Interviewer: The target is an anti-sigma factor from Streptomyces, and the binder is an antibody Fv.

Target sequence: MSNETPTGTDNTLKTVIHVEDVEPHEVAPGILRRKLPATSYARGWLIDFAAGTEWPEIDEHDTEERYFVISGEVIDGGERHGPGTYVIFAPGSKHRPRTETGARMLGISLMDA

Starting binder: VH: QVQLVQSGAEVKKPGSSVKVSCKASGGTFEDSLVSWVRQAPGQGLEWMGWILPDYGVPNYAQKFQGRVIITADESSNTAYMELNSLKSEDTAVYYCAKEFLSSIFSSILAKMTPPYIWGQGTMVTVSS VL: DIVLTQTPLSLPVSLGDQASISCRSSQSLLLGKGINRLHWYLQKPGQSPKLLIYKASKRASGVPDRFSGSGSGTDFTLKISRVEAEDLGVYFCSQDVQRRRLTFGAGTKLELK

In silico complex, binder last:
């Protein structure tokens, strides 16, 4: 069996964006999110925390969640996560991240786990 | 309170198509999943598919693959379900149902909605 | 597809009775370390389904505490400690463990004797 060749505007085999071309919007005070392209398997985001911000509540994760710290520092669960830190949260996990310095993170949320 | 308001009842002939709308009133589809579920008279509930409205990404039940098209217009907070090549066994009430997708960076306002809310239903009758 | 089998299909009661409805899944609905993706709905005549219990045991907002859900993996139970007139209707279990793809039980009609 062969894959159907995309025609016209159908590019389902590969999707490419540059994050600076995505409009951010505020999802909590001082915290901006850019929605990256999704599939039926996963959603992705770029998150910018302004210095001195904290996620406003604790919430339980329904599925596997991940983030990668691109720049700055995230304080999460009492631990400090600098650039290059990769974190995986299992379904049922909770967190309330904050930053003193500001931070930029790539986030990924799976649709199952 | 967020409510899902669906388009009105439809009477269709076999072989035609129907498109049902589902608008979020008093809220948003941000960080949401919208499912379409139908219920034939006297029968149980049957899932047709879902969409991530803020991304435009659908997922279809195998039974409806190729016959159903689920779309959304994020700017108007409206989701759509189109069912093609209608048959008499497609006579049913069609529901939309919205679920908040909890995640590490979900919008604060989206989290204030109930985990699942349902539209009022749209009766689609297919008869010759 | 994941099959949900409800028993009984019809449950005649008197007001004030305790009622118990079973839902058995063909596959485990347990995600991660403790999230059972099993939900309960009530559908009254002429109305859309209304969520009662989500994630096996959590009551939705506004649902009286006479409703409780229990179970894990493949076997789940909904209990009503004292049936009231507004509780009459059809109860459905549903699951969404595999990328939020839904299936439903056939329903249990709670009706007066």
């Amino acid at each position: 069996m062969s894959n159907e060749t995309p025609t016209g505007t159908d590019n389902t085999l590969k999707t490419v964006i540059h994050v600076e071309d995505v409009e951010p919007h505020e999802v909590a005070p001082g915290i901006l999110r850019r929605k990256l392209p999704a599939t039926s398997y996963a959603r992705g985001w770029l998150i910018d925390f302004a210095a001195g911000t904290e996620w406003p509540e604790i919430d339980e994760h329904d599925t596997e969640e991940r983030y990668f710290v691109i720049s700055g520092e995230v304080i999460d669960g009492g631990e400090r996560h600098g650039p290059g830190t990769y974190v995986i949260f299992a379904p049922g996990s909770k967190h309330r991240p904050r930053t003193e310095t500001g931070a930029r993170m790539l986030g990924i949320s799976l649709m199952d786990a | 309170q967020v409510q899902l308001v669906q388009s009105g009842a439809e009477v269709k002939k076999p072989g035609s198509s129907v498109k049902v709308s589902c608008k979020a009133s008093g809220g948003t589809f941000e960080d949401s999943l919208v499912s379409w579920v139908r219920q034939a008279p006297g029968q149980g509930l049957e899932w047709m598919g879902w969409i991530l409205p803020d991304y435009g990404v659908p997922n279809y039940a195998q039974k409806f693959q190729g016959r159903v098209i689920i779309t959304a217009d994020e700017s108007s907070n409206t989701a759509y379900m189109e069912l093609n090549s209608l048959k008499s066994e497609d006579t049913a009430v069609y529901y939309c149902a919205k679920e908040f997708l909890s995640s590490i960076f979900s919008s604060i306002l989206a989290k204030m909605t109930p985990p699942y809310i349902w539209g009022q239903g749209t009766m689609v009758t297919v008869s010759s | 597809d994941i099959v949900l089998t409800q028993t009984p299909l019809s449950l005649p009661v008197s007001l004030g009775d305790q009622a118990s409805i079973s839902c058995r899944s063909s596959q485990s609905l347990l995600l991660g370390k403790g999230i059972n993706r099993l939900h309960w709905y009530l559908q009254k005549p002429g109305q859309s389904p209304k969520l009662l219990i989500y994630k096996a045991s959590k009551r939705a907002s506004g649902v009286p505490d006479r409703f409780s859900g229990s179970g894990s993996g493949t076997d789940f139970t909904l209990k009503i400690s004292r049936v009231e007139a507004e509780d009459l209707g059809v109860y459905f279990c549903s699951q969404d463990v595999q990328r939020r793809r839904l299936t439903f039980g056939a329903g249990t009609k709670l009706e007066l004797k």

What does the site look like?

Designer: It spans strands and loops, with a basic patch at R33 and K35, an acidic stretch from E57 to D62, and nonpolar surfaces around W45 and M111. Binder residues carry HC or LC for heavy or light chain, numbered sequentially along each; unprefixed residues are the target's. All structures and binding outcomes here are computational estimates, and none has been measured.

Interviewer: Is LC R100Y likely to strengthen binding?

Designer: Yes, likely, and this mutant becomes the current lead. The arginine in CDR-L3 forms a salt bridge with D62, whereas tyrosine rests against T63 and M111. Covering that surface with a ring seems to be worth more than the charge pair.

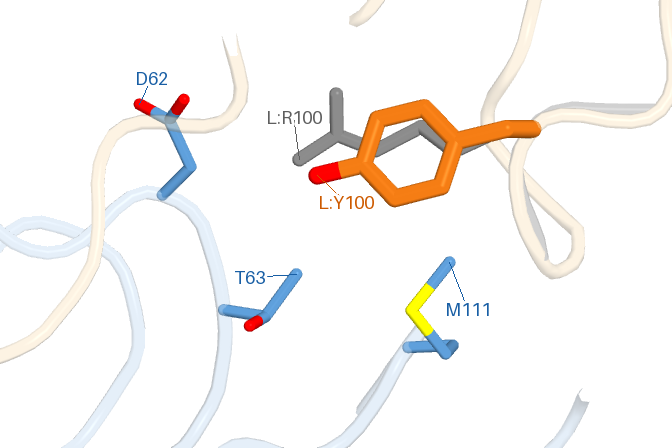
LC R100Y, with the old side chain gray, the new one orange, and target D62, T63 and M111 blue. Here and below, any dashes link polar atoms that lie close in one sampled model; the text follows the consensus of the predictions, so the two can differ.

Interviewer: Is binding worse or better with HC I108L/LC L31F?

Designer: Worse, by prediction. In CDR-H3, leucine keeps the backbone hydrogen bond with V27 but trades W55 for E57. In CDR-L1, phenylalanine adds D112 to its neighbours, while HC S102 loses hydrogen bonds to E60 and D62. Either mutation could be responsible.

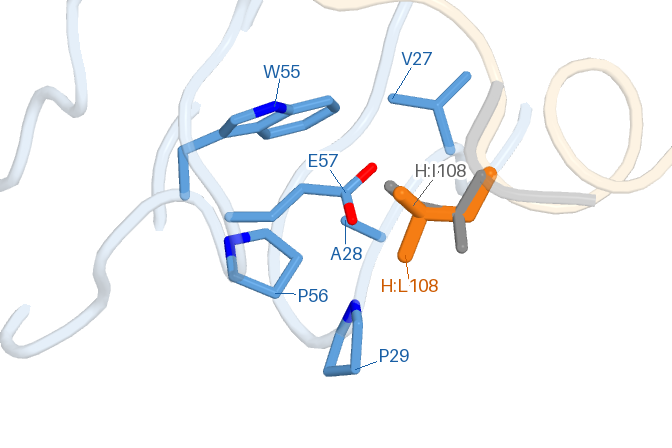
HC I108L beside target V27, A28, W55, P56 and E57.

Interviewer: I'm deciding whether to order HC Y55V/K111N. How does it compare with the current lead?

Designer: Predicted binding drops sharply. The CDR-H2 tyrosine lies against K35, A38, R43 and W45, while valine only grazes A38. Asparagine in CDR-H3 gives up lysine's salt bridges with E57 and D59. Both losses plausibly matter.

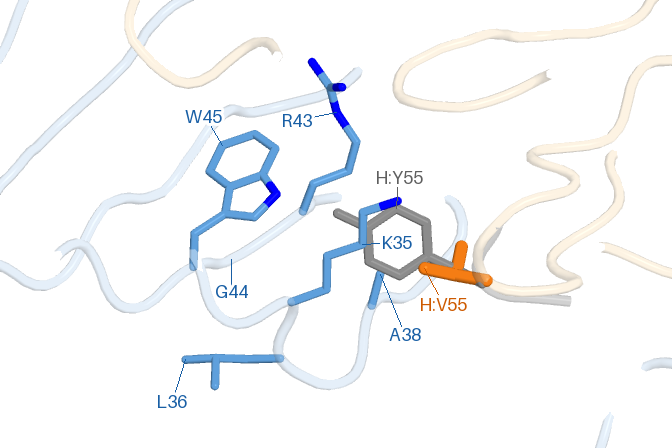
HC Y55V among target K35, A38, R43 and W45.

Interviewer: Would HC K111R hurt how the binder sticks?

Designer: No, likely no real effect, so the current lead stays. Arginine preserves the positive charge and the bridges to E57 and D59, which probably explains the tie.

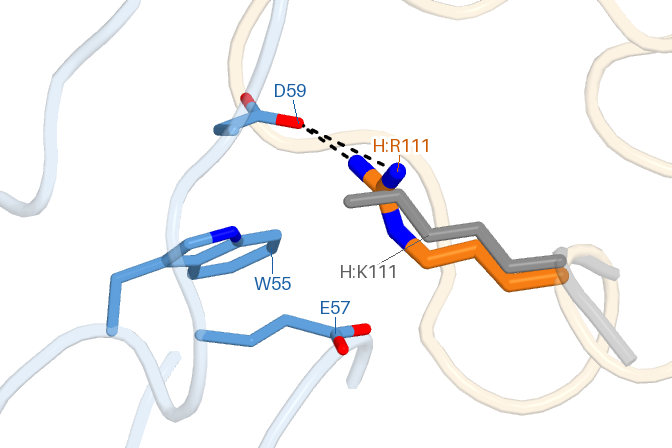
HC K111R near target W55, E57 and D59.

Interviewer: Is HC S107R likely to tighten binding?

Designer: No, it's probably neutral, and it isn't kept. Serine and arginine both touch V27 from this CDR-H3 position, and the added charge finds no steady partner.

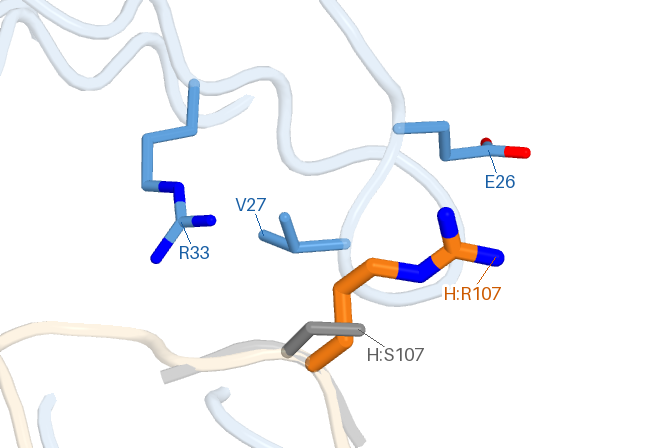
HC S107R near target E26, V27 and R33.

Interviewer: Is binding worse or better with HC E99R/LC Y100G?

Designer: It's predicted to be worse. Glycine removes the ring covering T63 and M111, while neither residue at HC 99, in CDR-H3, steadily contacts the target. I suspect the missing ring, though this pair alone can't establish that.

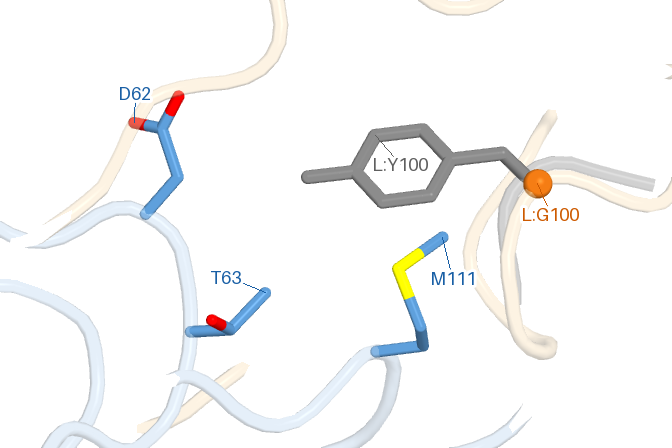
LC Y100G beside target D62, T63 and M111.

Interviewer: Suppose I order HC L101F/LC L31E. Should it bind better or worse than the current lead?

Designer: Far worse, in the model. Phenylalanine in CDR-H3 keeps R43 and adds M111, but glutamate loses leucine's hold on T63 and P91, retaining only A113. The backbone bond between HC I108 and V27 also disappears. A carboxylate may be unwelcome near D62 and D112, or the larger ring may displace the heavy-chain loop.

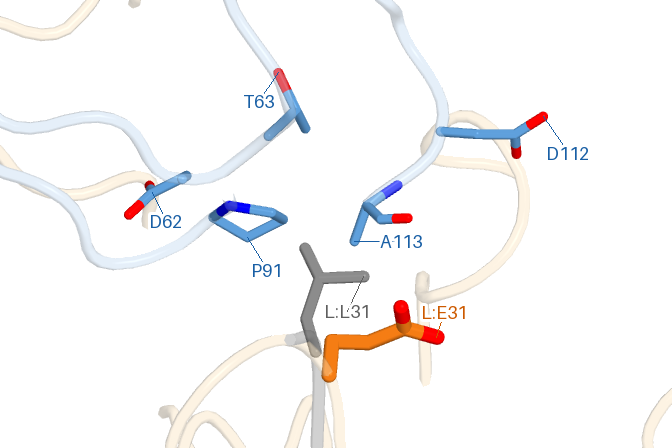
LC L31E among target D62, T63, P91, D112 and A113.

Interviewer: Would HC K111R/LC R99G hurt binding?

Designer: No, it's actually predicted to help, and both mutations join LC R100Y in the current lead. HC R111 bridges to D59 but not E57. In CDR-L3, glycine gives up arginine's hydrogen bonds to S40 and contact with Y41, and only brushes M111 and D112. Meanwhile HC L101 reaches M111, HC Y55 hydrogen-bonds to W45, and HC S103 to E65. Since HC K111R alone looks neutral, the glycine probably drives the gain, perhaps by giving neighbouring loops room to settle.

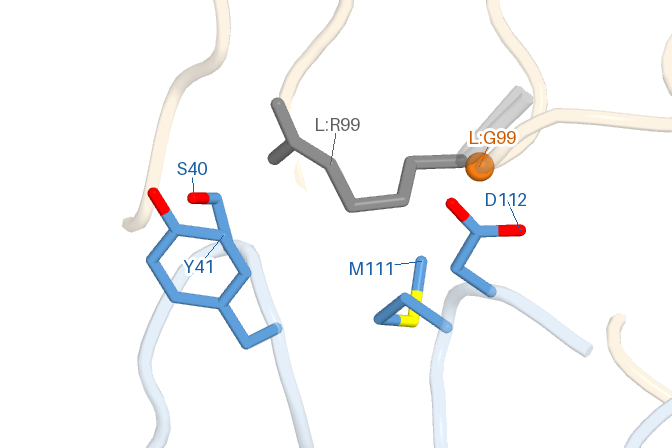
LC R99G beside target S40, Y41, M111 and D112.

Interviewer: Is HC E99R alone likely to strengthen binding?

Designer: No, probably neutral, so glutamate stays. In the current lead it sits near the like-charged D62, and arginine turns that into a salt bridge. However, HC S107 and HC I108 lose their packing and backbone bond with V27, respectively, which may cancel the benefit.

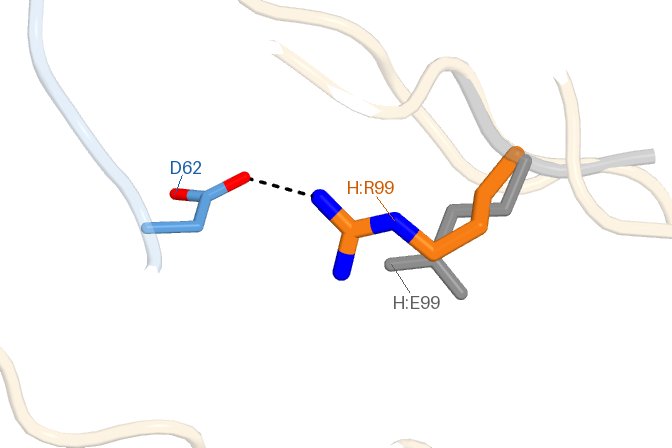
HC E99R beside target D62.

Interviewer: Is binding worse or better with HC D31N/S107M?

Designer: Much worse, as computed. In CDR-H1, asparagine reduces a salt bridge with R33 to a hydrogen bond, and HC E30 loses its bridge there too. Methionine lies against W55 and D59, whereas serine touches V27. Weaker charge pairing is a plausible cause, but methionine may contribute.

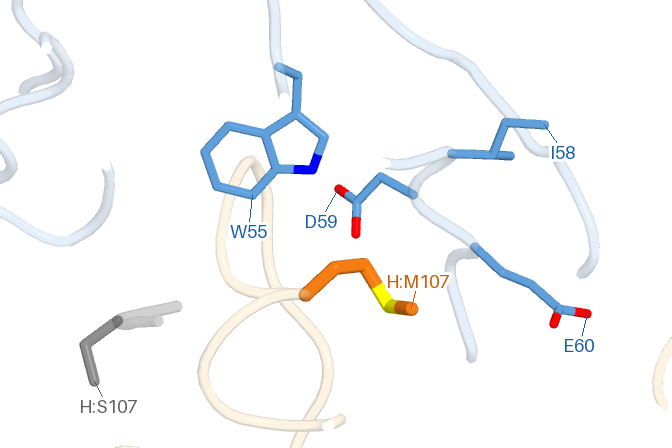
HC S107M near target W55 and D59, with the old binder laid onto the new pose.

Interviewer: I'm considering ordering HC Y55M. Does it bind better or worse than the current lead?

Designer: Worse; expected binding falls. Methionine still meets K35, A38 and R43 and touches W45, but loses tyrosine's hydrogen bond to it. This spot appears to prefer a ring with a polar tip over a flexible nonpolar chain.

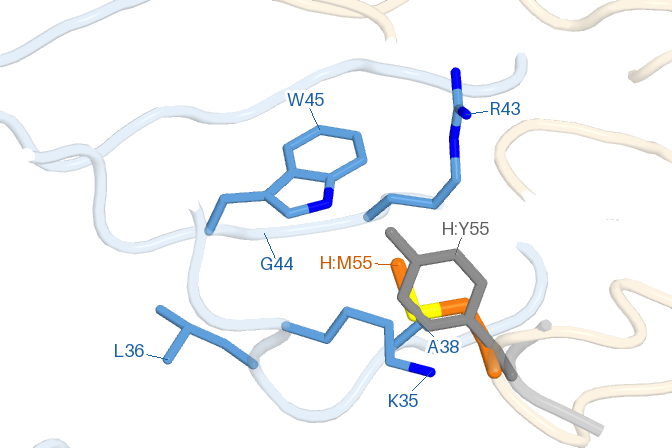
HC Y55M among target K35, A38, R43 and W45.

Interviewer: Would HC D31K hurt the binder's grip?

Designer: Yes, it's predicted to hurt badly. Lysine puts a positive charge beside R33 in place of aspartate's salt bridge, and the bridge from HC E30 goes as well. As a lone mutation, it is clearer evidence that R33 favors an acidic partner.

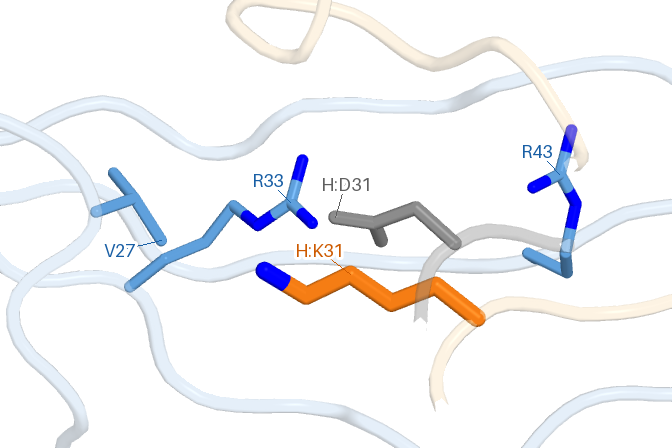
HC D31K near target V27, R33 and R43.

Interviewer: Is HC I104L/LC K58V likely to strengthen binding?

Designer: No, it probably weakens it. Leucine in CDR-H3 keeps the E65 backbone bond and H95 contact and adds H61 and Y67, but HC S103 loses E65 and HC F105 loses Y67. Valine in CDR-L2 removes a positive charge that just reaches E60. The cost could come from either, and extra contacts at one residue need not improve the whole.

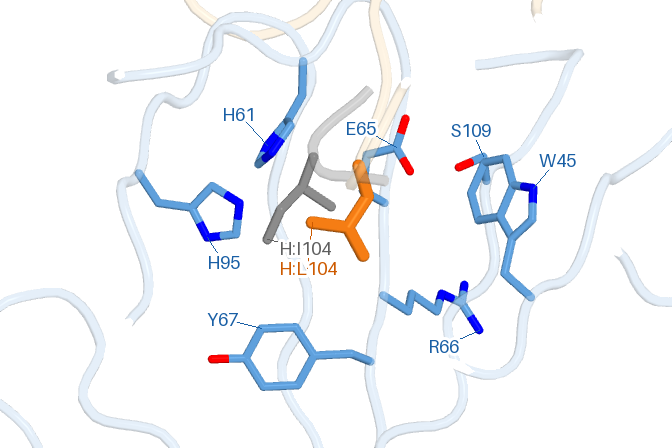
HC I104L among target H61, E65, Y67 and H95.

Interviewer: Is binding worse or better with HC S102Y/S106Y?

Designer: Neither; the prediction is about the same, and both CDR-H3 serines stay. HC Y102 loses serine's hydrogen bond to the E60 backbone and only skims that stretch. HC Y106 replaces glancing contacts with packing against W55 and D59 and a hydrogen bond to E57. Gain and loss may offset each other.

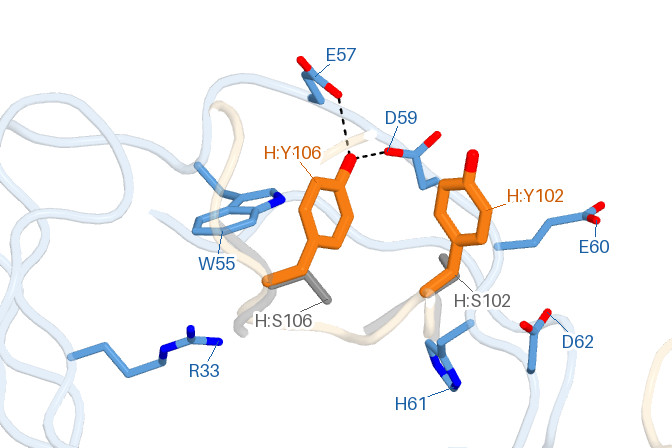
HC S102Y/S106Y near target W55, E57, D59, E60, H61 and D62.

Interviewer: Which design comes out best overall?

Designer: The one carrying HC K111R/LC R99G/LC R100Y, which is predicted to bind better than the start and has a confidently modelled interface.

Its sequence: VH: QVQLVQSGAEVKKPGSSVKVSCKASGGTFEDSLVSWVRQAPGQGLEWMGWILPDYGVPNYAQKFQGRVIITADESSNTAYMELNSLKSEDTAVYYCAKEFLSSIFSSILARMTPPYIWGQGTMVTVSS VL: DIVLTQTPLSLPVSLGDQASISCRSSQSLLLGKGINRLHWYLQKPGQSPKLLIYKASKRASGVPDRFSGSGSGTDFTLKISRVEAEDLGVYFCSQDVQGYRLTFGAGTKLELK

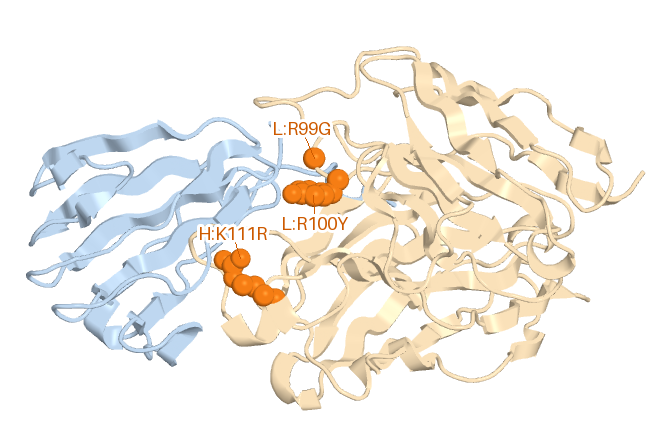
The whole final complex, with the target pale blue, the binder pale orange, and side chains that differ from the start as orange spheres.

Interviewer: What does this target want from a binder?

Designer: The predictions favor acids at HC 30 and especially HC 31 facing R33, tyrosine at HC 55 beside W45, and tyrosine at LC 100 over T63 and M111, apparently with glycine next door at LC 99. Lysine or arginine serves at HC 111, opposite D59. The best models also keep nonpolar HC I104 against H95, HC F105 against W45 and I47, and HC I108 along V27.

They disfavor a positive charge at HC 31 and methionine at HC 55. Paired mutations also suggest caution about shrinking either key tyrosine, removing the charge at HC 31 or HC 111, or replacing LC L31 or the nonpolar residues at HC 101, HC 104 and HC 108, though their individual costs remain unresolved.